Predicted binding changes in a 77-residue minibinder against a DUF3224 domain-containing protein

A single glutamate, held in a loop, was the only acidic residue among those forming the site studied here on a bacterial DUF3224 domain-containing protein. Around it lay a largely nonpolar surface of strands and loops, interrupted by a few polar or basic side chains. The binder was a minibinder that met this surface mainly with its first and last strands.

Target sequence: MTKTGTNVLAWVLGAVLFQGCASTPAAATPTRTGSETNMTKHVKGIFNVKATPLAPDAGAAESPIGRLSIDKRYHGELEGTGVGQMLATLDAGQSGGYVALERVTGTLQGRKGSFTLMHSGSMTRGAFKVVGSVVPESGTDELQGISGSYEIQIDEKGVHLYVLDYTLSAQP

Starting binder sequence: MLDGYRRIRRYPLLTPNQVLIIDIYENEDDEDDIIVVIKDANGDVLKEVSTDDDGDDDDVEVDHAGIELVIPVKKSN

Co-folded model of the target and the binder:
């Protein structure tokens, strides 16, 4: 029985004190009053996905690793497309794993641009876990400086859902 | 199990709620005759779709579990 592991991110603990000196960064740190490029934004929506199995090279024997292209259409606070590829394997029973890279192009909360997602997932006897993130420095246009985490889910009707938590940092 | 066909590829596909197995079978005498079988992790068949035989360069398209699978039928002609 798997309880939700709401991966809370409450580790404000840690941090510390490597600075040693009198630092009270207070003065400069506080950000401005309005929205800020380093504030974390939380967006959700649905996507449709089209997958195309890719043929192996001639002479490559049957491999336990399958390769598929993926083509997604995002709706909601992210509107756009995601195009990429996935490598996956199936081991015993209901267990397996995958990795994927996907280029997203579209509009995220009103900002146009593109960025790359990298994500991987595993299934351990039916329990699914995913880790996804924005590839560093992959953002373009109004999404330059984007970073964040990415997750997918499927509801009981088979609708694919995404969650993207992102920030935008000032970049040179 | 498909008489006259051989499985030429098997692809695992993980979704957040299940593992799917996609088997692609090709007719032993006609490589443009493809059957795509989607199975669950136990090997039970969930869906089976064959090529259209109208002679065009048609892909096999199968929708299952919120995923559209598109298998190119790349045969020449």
């Amino acid at each position: 029985m798997t309880k939700t592991g709401t991966n809370v991110l409450a580790w404000v603990l840690g941090a510390v004190l490597f600075q040693g000196c009198a630092s009270t960064p207070a003065a400069a740190t506080p950000t401005r009053t309005g929205s800020e490029t380093n504030m974390t934004k939380h967006v959700k929506g649905i996507f449709n996905v089209k997958a195309t199995p890719l043929a192996p090279d001639a002479g490559a024997a049957e491999s336990p690793i399958g390769r598929l292209s993926i083509d997604k259409r995002y709706h909601g606070e992210l509107e756009g497309t995601g195009v990429g590829q996935m490598l996956a394997t199936l081991d015993a029973g209901q267990s397996g794993g995958y990795v994927a890279l996907e280029r997203v192009t579209g509009t995220l909360q009103g900002r146009k641009g593109s960025f790359t997602l990298m994500h991987s997932g595993s299934m351990t006897r039916g329990a699914f876990k995913v880790v996804g993130s924005v590839v560093p420095e992959s953002g373009t246009d109004e999404l330059q400086g984007i970073s964040g985490s990415y997750e997918i889910q499927i509801d009981e009707k088979g609708v694919h859902l995404y969650v993207l938590d992102y920030t935008l940092s000032a970049q040179p | 199990m498909l008489d006259g066909y051989r499985r030429i590829r098997r692809y695992p596909l993980l979704t957040p709620n299940q593992v799917l197995i996609i088997d692609i079978y090709e007719n032993e005498d006609d490589e443009d005759d493809i059957i795509v079988v989607i199975k669950d992790a136990n090997g039970d068949v969930l869906k089976e779709v064959s090529t259209d035989d109208d002679g065009d360069d048609d892909d096999v398209e199968v929708d299952h579990a919120g995923i559209e699978l598109v298998i190119p039928v790349k045969k020449s002609n």

The glutamate was E62 of the target, and R7 of the binder formed a salt bridge with it. Further along the binder's first strand, Y11 lay against target residues P53, L54, G66, R67 and L68, P12 met A88, T89 and L90, and L14 rested near G96, G97 and Y98. The loop residue P16 covered F128, I152, Q153 and I154. On the binder's last strand, E68 and V70 paired backbone to backbone with the target strand containing V49 and A51. The structures described here and the binding changes reported for each variant are what a computational model predicts; neither was observed in an experiment.

With Y11W, V19F and L69S, the binder was predicted to hold the target far less firmly than the parent sequence, which was therefore kept. In the parent, Y11 also made a side-chain hydrogen bond to the backbone of L54, V19 touched L90 and M123, and L69 touched A51. The new contacts could not be modelled reliably. Serine is smaller and more polar than leucine, which may have weakened the contact with A51, but the mutations were not separated.

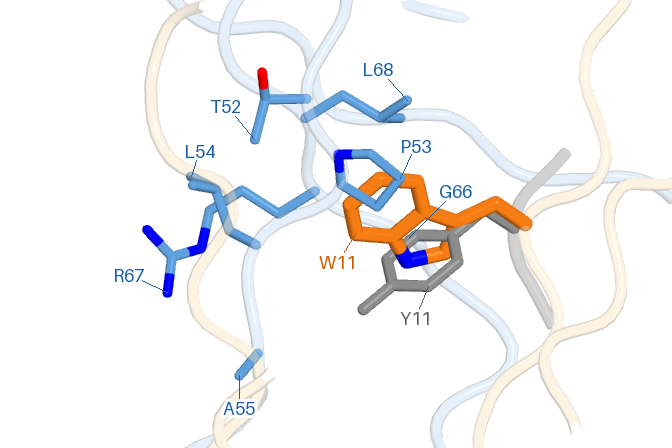
Close-up of Y11W laid onto the earlier design's pose, with the old side chain in gray, the new one in orange and target residues T52, P53, L54, A55, G66, R67 and L68 in blue. The close-ups each come from a single predicted structure, whose polar contacts are dashed; the text counts only contacts that most of the models share.

All told, the R9D, I21L and I71E variant was predicted to bind the target much more weakly, and the parent sequence again stayed unchanged. R9 had rested on P56, I21 on L90 and I71 on P53. The model gave no dependable placement for the replacements. Two of them put an acidic group where the parent had faced a proline, a plausible source of lost nonpolar contact.

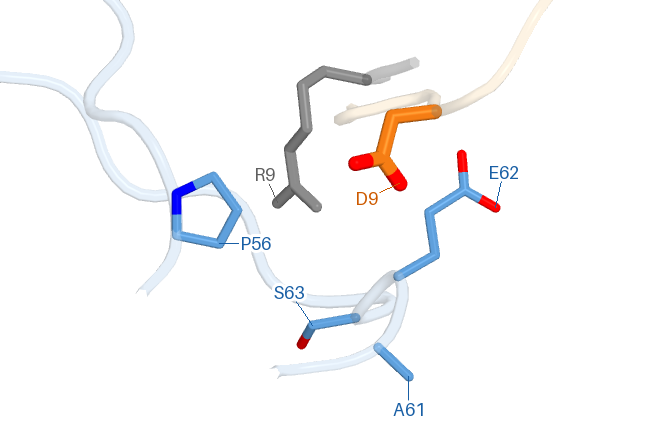
Close-up of R9D laid onto the earlier design's pose, with target residues P56, A61, E62 and S63.

The variant with V19M and A65T was predicted to bind the target far less avidly than the parent sequence, so neither mutation was carried forward. V19, on the second strand, had fitted against L90 and M123, while A65, in the loop before the last strand, made only slight contact with I154, G158 and H160. How the new side chains sat remained uncertain. Both were larger than the ones they replaced, so crowding is a possible reason.

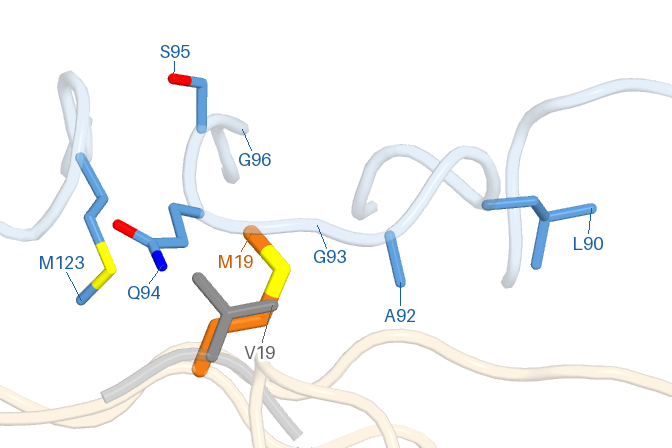
Close-up of V19M, with target residues L90, A92, G93, Q94, S95, G96 and M123.

E68L, L69V and P72L, taken together on the last strand, were predicted to impair binding to the target severely, and the parent sequence was retained. E68 had paired through its backbone with V49 and A51 while its side chain lay along K50; L69 touched A51, and P72 touched T52. The variant's interface was not resolved with confidence, and the parent's contacts alone do not explain so large a loss.

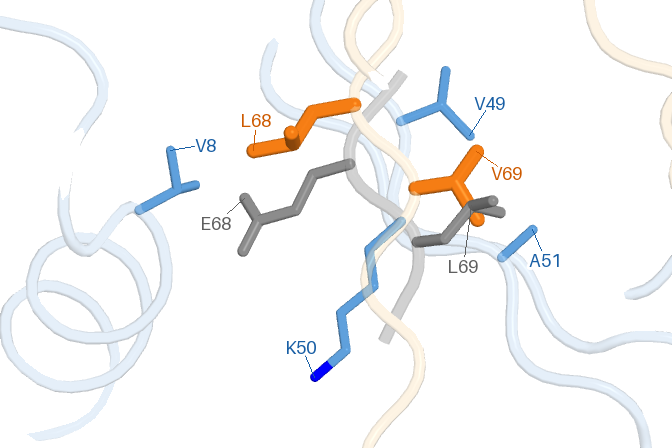
Close-up of E68L and L69V, with target residues V8, V49, K50 and A51.

With L14F, I21D and I67F made together, recognition of the target was predicted to deteriorate plainly, leaving the parent sequence in place. L14 had lain against G96, G97, Y98 and S122, I21 against L90, and I67 against V49 and H160. No trustworthy contacts were available for the new residues. The charged aspartate was probably a poor match for the nonpolar L90, although the share of each mutation is unknown.

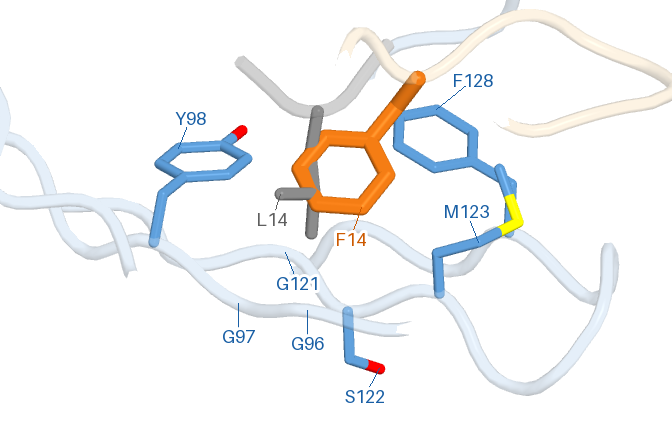
Close-up of L14F, with target residues G96, G97, Y98, G121, S122, M123 and F128.

The binder carrying L14A and P16K was predicted to underperform the parent sequence by a wide margin, and both mutations were dropped. In the parent, L14 covered the glycine pair G96 and G97 together with Y98 and S122, and P16 covered F128, I152, Q153 and I154. The replacements' positions were not predicted reliably. Alanine offers much less nonpolar surface than leucine, which may have contributed.

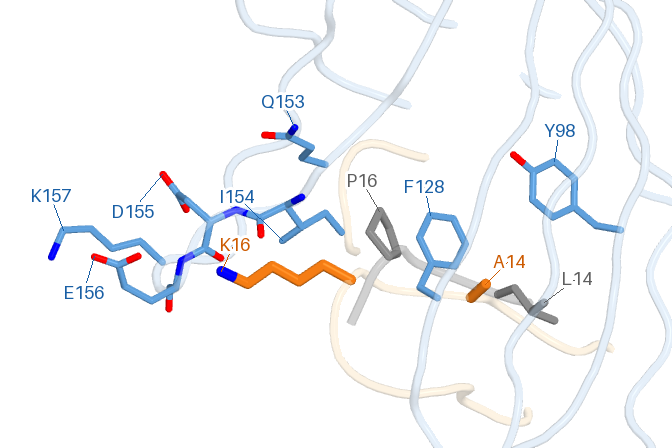
Close-up of P16K and L14A laid onto the earlier design's pose, with target residues Y98, F128, Q153, I154, D155, E156 and K157.

With P12E and P16E, the binder was predicted to hold the target less firmly, a plain loss, and the parent sequence went forward unaltered. P12 had rested on A88, T89 and L90, and P16 on the patch that includes F128 and I154. The model was unsure where either glutamate would settle. Both mutations set a negative charge against mostly nonpolar surface, an unfavorable exchange that may underlie the result.

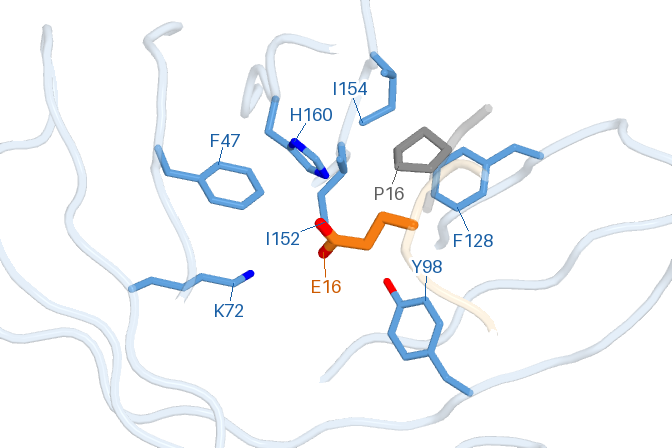
Close-up of P16E, with target residues F47, K72, Y98, F128, I152, I154 and H160.

All told, the Y11L and E68W variant was predicted to bind the target about as strongly as the parent sequence, which was kept. L11 retained contact with P53 but lost Y11's other contacts, including the hydrogen bond to the backbone of L54. W68 preserved the backbone pairing with V49 and A51 and the contact with K50. Elsewhere, the side chain of R9 gained a hydrogen bond to the backbone of L54, and L69 reached P53. These gains may have offset what leucine gave up.

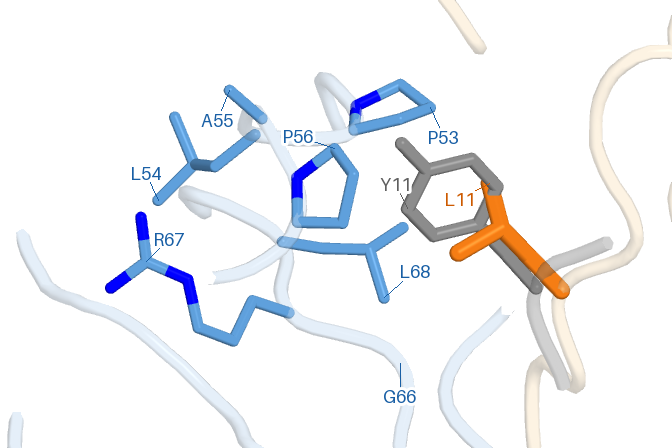
Close-up of Y11L, with target residues P53, L54, A55, P56, G66, R67 and L68.

The variant with E68F and I71L was predicted to bind the target far less avidly than the parent sequence, so E68 and I71 remained. E68 had contributed backbone pairing to V49 and A51 and lain over K50, and I71 had touched P53. The new arrangement could not be assigned with confidence. Both replacements were nonpolar, and nothing in the known contacts accounts for the size of the loss.

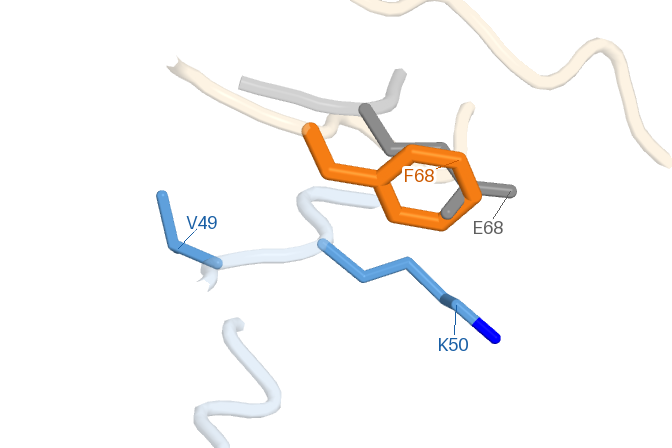
Close-up of E68F laid onto the earlier design's pose, with target residues V49 and K50.

N17Y, A41T and I67N in combination were predicted to impair binding to the target, a plain loss, and none was kept. N17 had touched I154, A41 had touched Q94, and I67 had lain against V49 and H160. Contacts for the variant were too uncertain to interpret. Asparagine is polar and would suit V49 less well than isoleucine did, but the other two mutations may also have mattered.

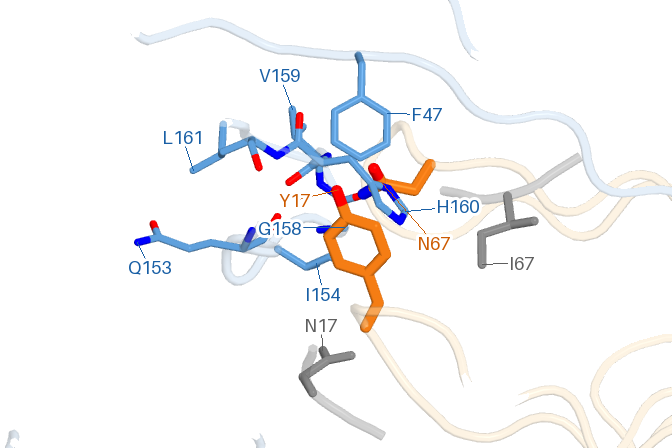
Close-up of N17Y and I67N laid onto the earlier design's pose, with target residues F47, Q153, I154, G158, V159, H160 and L161.

With P12F, A65K and G66M introduced together, recognition of the target was predicted to deteriorate sharply, and the parent sequence stood. P12 had met A88, T89 and L90; A65 was only lightly engaged near H160; and the backbone of G66 made a hydrogen bond to H160. The replacements had no reliable placement. All three were bulkier than the originals, so a crowded fit is one possible explanation.

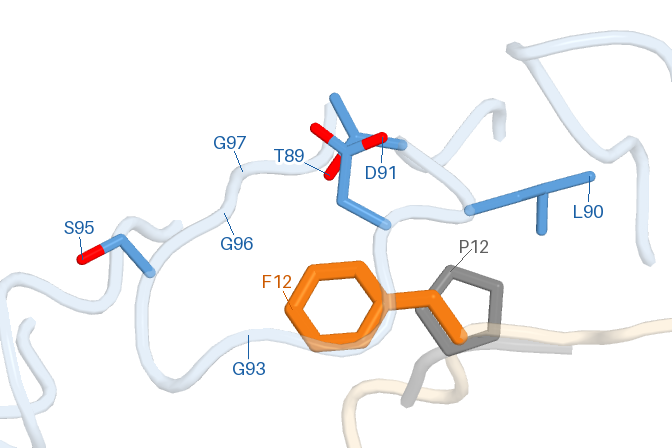
Close-up of P12F, with target residues T89, L90, D91, G93, S95, G96 and G97.

The binder carrying L13M, E68D and V70E was predicted to underperform the parent sequence, a plain loss, and it was set aside. L13 had touched M86. E68 and V70 had both lain over K50 and paired with the target through their backbones, V70 also making a backbone hydrogen bond to T52. The variant's own contacts were unclear. An acidic residue at position 70 would be opposite in charge to K50, so simple charge matching does not explain the loss.

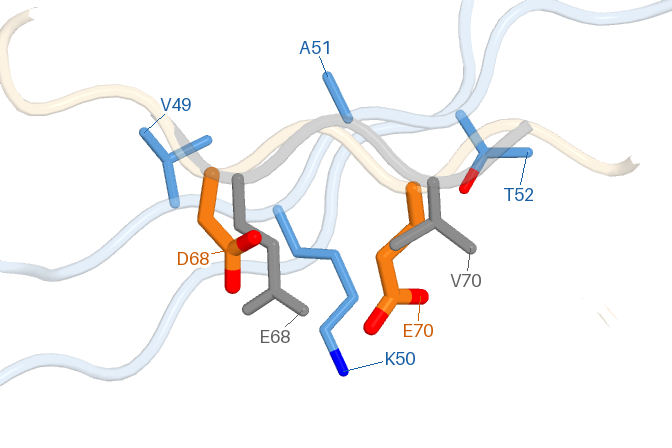
Close-up of V70E and E68D laid onto the earlier design's pose, with target residues V49, K50, A51 and T52.

With T15E, Q18L and D59E, the binder was predicted to hold the target far more firmly, and all three mutations entered the parent sequence. T15 and Q18 had made only marginal contact. E15 now lay against I154 and formed a hydrogen bond to H160, while L18 also covered I154. Residue 59 had no lasting target contact before or after. L13 lost M86, and P16 lost Q153 and I154. The new polar link to H160 may have helped outweigh those losses, though no variant isolated it.

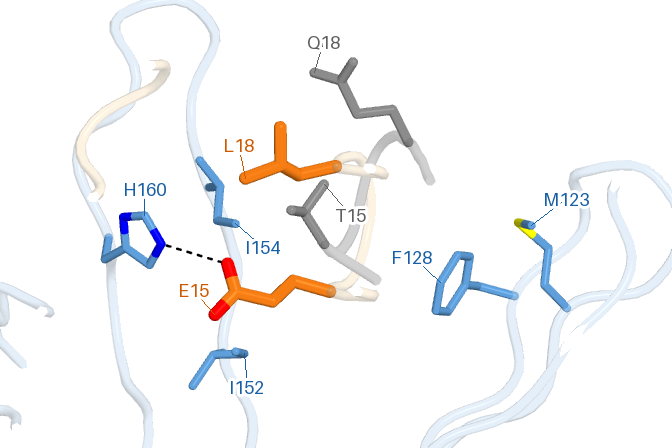
Close-up of T15E and Q18L, with target residues M123, F128, I152, I154 and H160.

All told, the Y11W and K47E variant was predicted to bind the target more strongly, a plain gain, and both mutations were carried forward. W11 kept its contacts with P53, L54 and G66, added L68, and made side-chain hydrogen bonds to the backbone of both L54 and R67, where Y11 had bonded only to L54. Residue 47 made no lasting contact in either form. V19 gained L90, and P72 moved from T52 to P53. The larger aromatic ring with an extra hydrogen bond offers a likely reason.

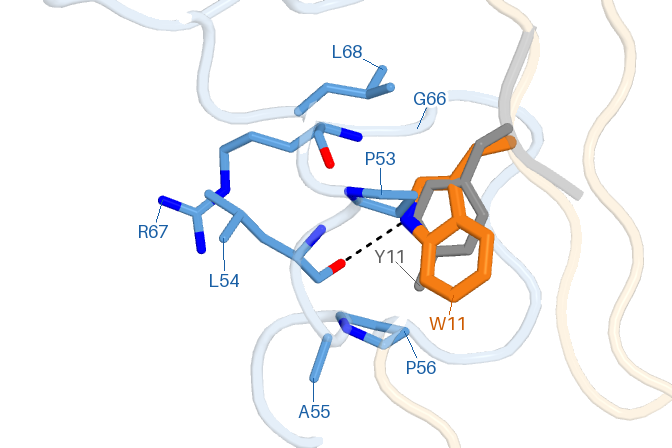
Close-up of Y11W, with target residues P53, L54, A55, P56, G66, R67 and L68.

The variant with E15L and I67M was predicted to bind the target less avidly than the parent sequence, a plain loss, so E15 and I67 were kept. L15 touched M86 and I154 but lost the hydrogen bond to H160. M67 kept V49, exchanging H160 for A51. L14 gained L90, and the side chain of N17 gained a hydrogen bond to the backbone of I154. Losing polar contact with H160 may have outweighed these additions.

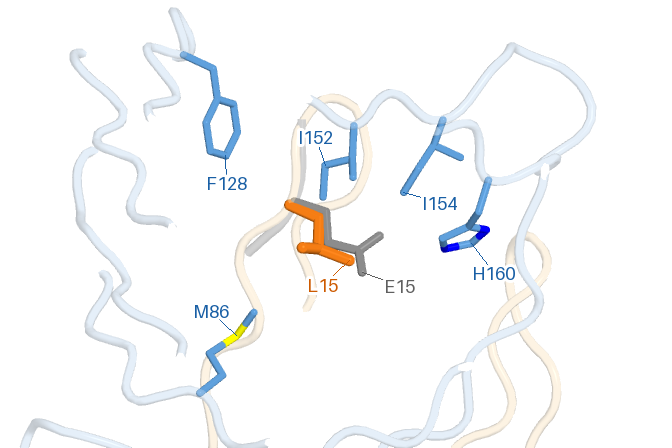
Close-up of E15L, with target residues M86, F128, I152, I154 and H160.

E15L and I22L together were predicted to impair binding to the target severely, and the parent sequence was retained. L15 made only faint contact with M123, F128 and H160, without the glutamate's hydrogen bond. L22 scarcely reached P53, which I22 had touched more fully. Nearby, L14 lost F128, P16 lost V130 and L18 lost I154. Leucine cannot replace glutamate's polar interaction with H160, a likely part of the loss.

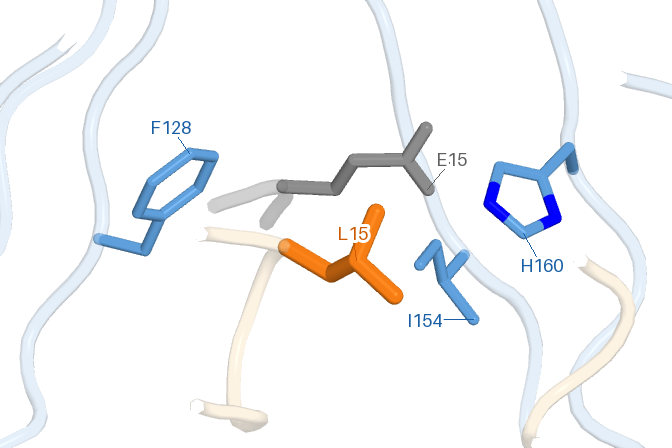
Close-up of E15L, with target residues F128, I154 and H160.

With E15L, A41T and I67D made together, recognition of the target was predicted to deteriorate sharply, and the parent sequence remained in use. E15 had bonded to H160, A41 had sat lightly beside G93 and Q94, and I67 had covered V49 and H160. The new contacts were not predicted dependably. A charged aspartate facing V49 was probably unfavorable, but its effect cannot be separated from that of E15L.

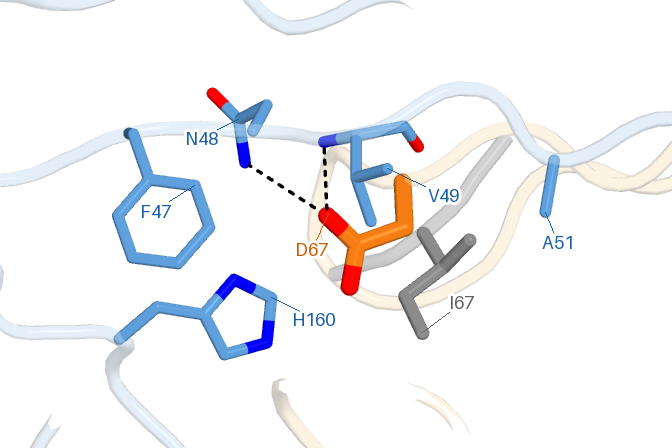
Close-up of I67D, with target residues F47, N48, V49, A51 and H160.

The binder carrying L14Y, L18R and E68W was predicted to outperform the parent sequence, a plain gain, and all three mutations were adopted. L14 had touched G96, G97 and F128; Y14 kept these, added M86, A88 and Y98, and made side-chain hydrogen bonds to the backbone of T89 and G97. R18 lost the firm contact with I154, while W68 kept E68's contacts. L13 gained A51, E15 touched H160 more fully and P16 regained I154, whereas P16 lost V130 and V19 lost L90. Tyrosine's combination of an aromatic ring and a polar hydroxyl may explain part of the gain.

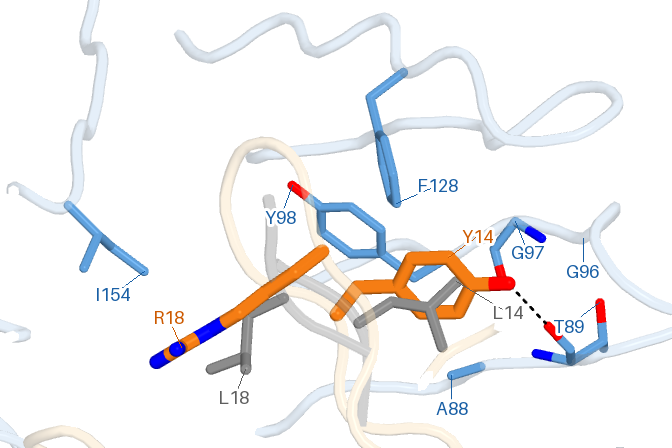
Close-up of L14Y and L18R, with target residues A88, T89, G96, G97, Y98, F128 and I154.

This last variant was the best overall, and it was predicted to bind far more strongly than the starting design.

Final binder sequence: MLDGYRRIRRWPLYEPNRVLIIDIYENEDDEDDIIVVIKDANGDVLEEVSTDDDGDDDEVEVDHAGIWLVIPVKKSN

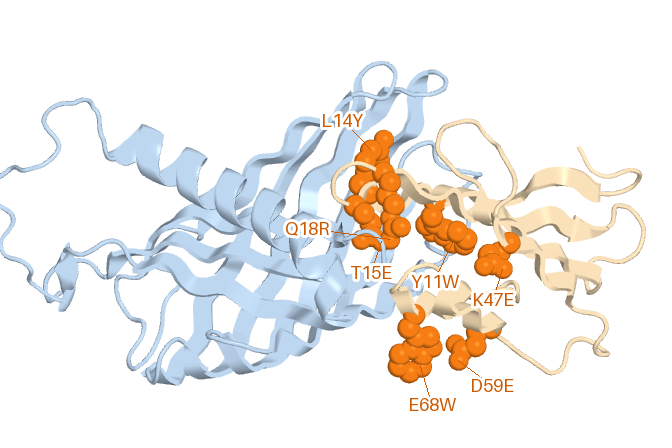
The whole final complex, with the target in pale blue, the binder in pale orange and the side chains that differ from the start shown as orange spheres.

Taken together, the predictions favored a binder whose first strand carried most of the interface. At position 11 they favored a large aromatic residue able to bond to the target backbone near L54 and R67: tryptophan accompanied a gain in one combination, though it had also appeared in a losing one, and leucine was tolerated alongside E68W. At position 14, tyrosine suited the surface around G96, G97 and F128, whereas phenylalanine and alanine appeared only in weaker variants. At position 15, glutamate suited H160, and every variant that replaced it with leucine lost ground, always with a companion mutation.

Other positions favored restraint. P12 and P16 were best left as prolines, since the charged replacements at both, and phenylalanine at position 12, all came with losses. Small residues at 65 and 66, valine at 19 and isoleucine at 67 also fared better than the alternatives tried, though none was tested alone. On the last strand, backbone pairing with V49 and A51 was worth preserving; tryptophan was compatible with it at position 68, while leucine, phenylalanine and aspartate occurred only in losing combinations. R7 was never changed, and its salt bridge with E62 persisted in the final model. The predictions therefore advise against placing charge on the nonpolar patches, adding bulk at tightly fitted small residues, or giving up the polar link to H160.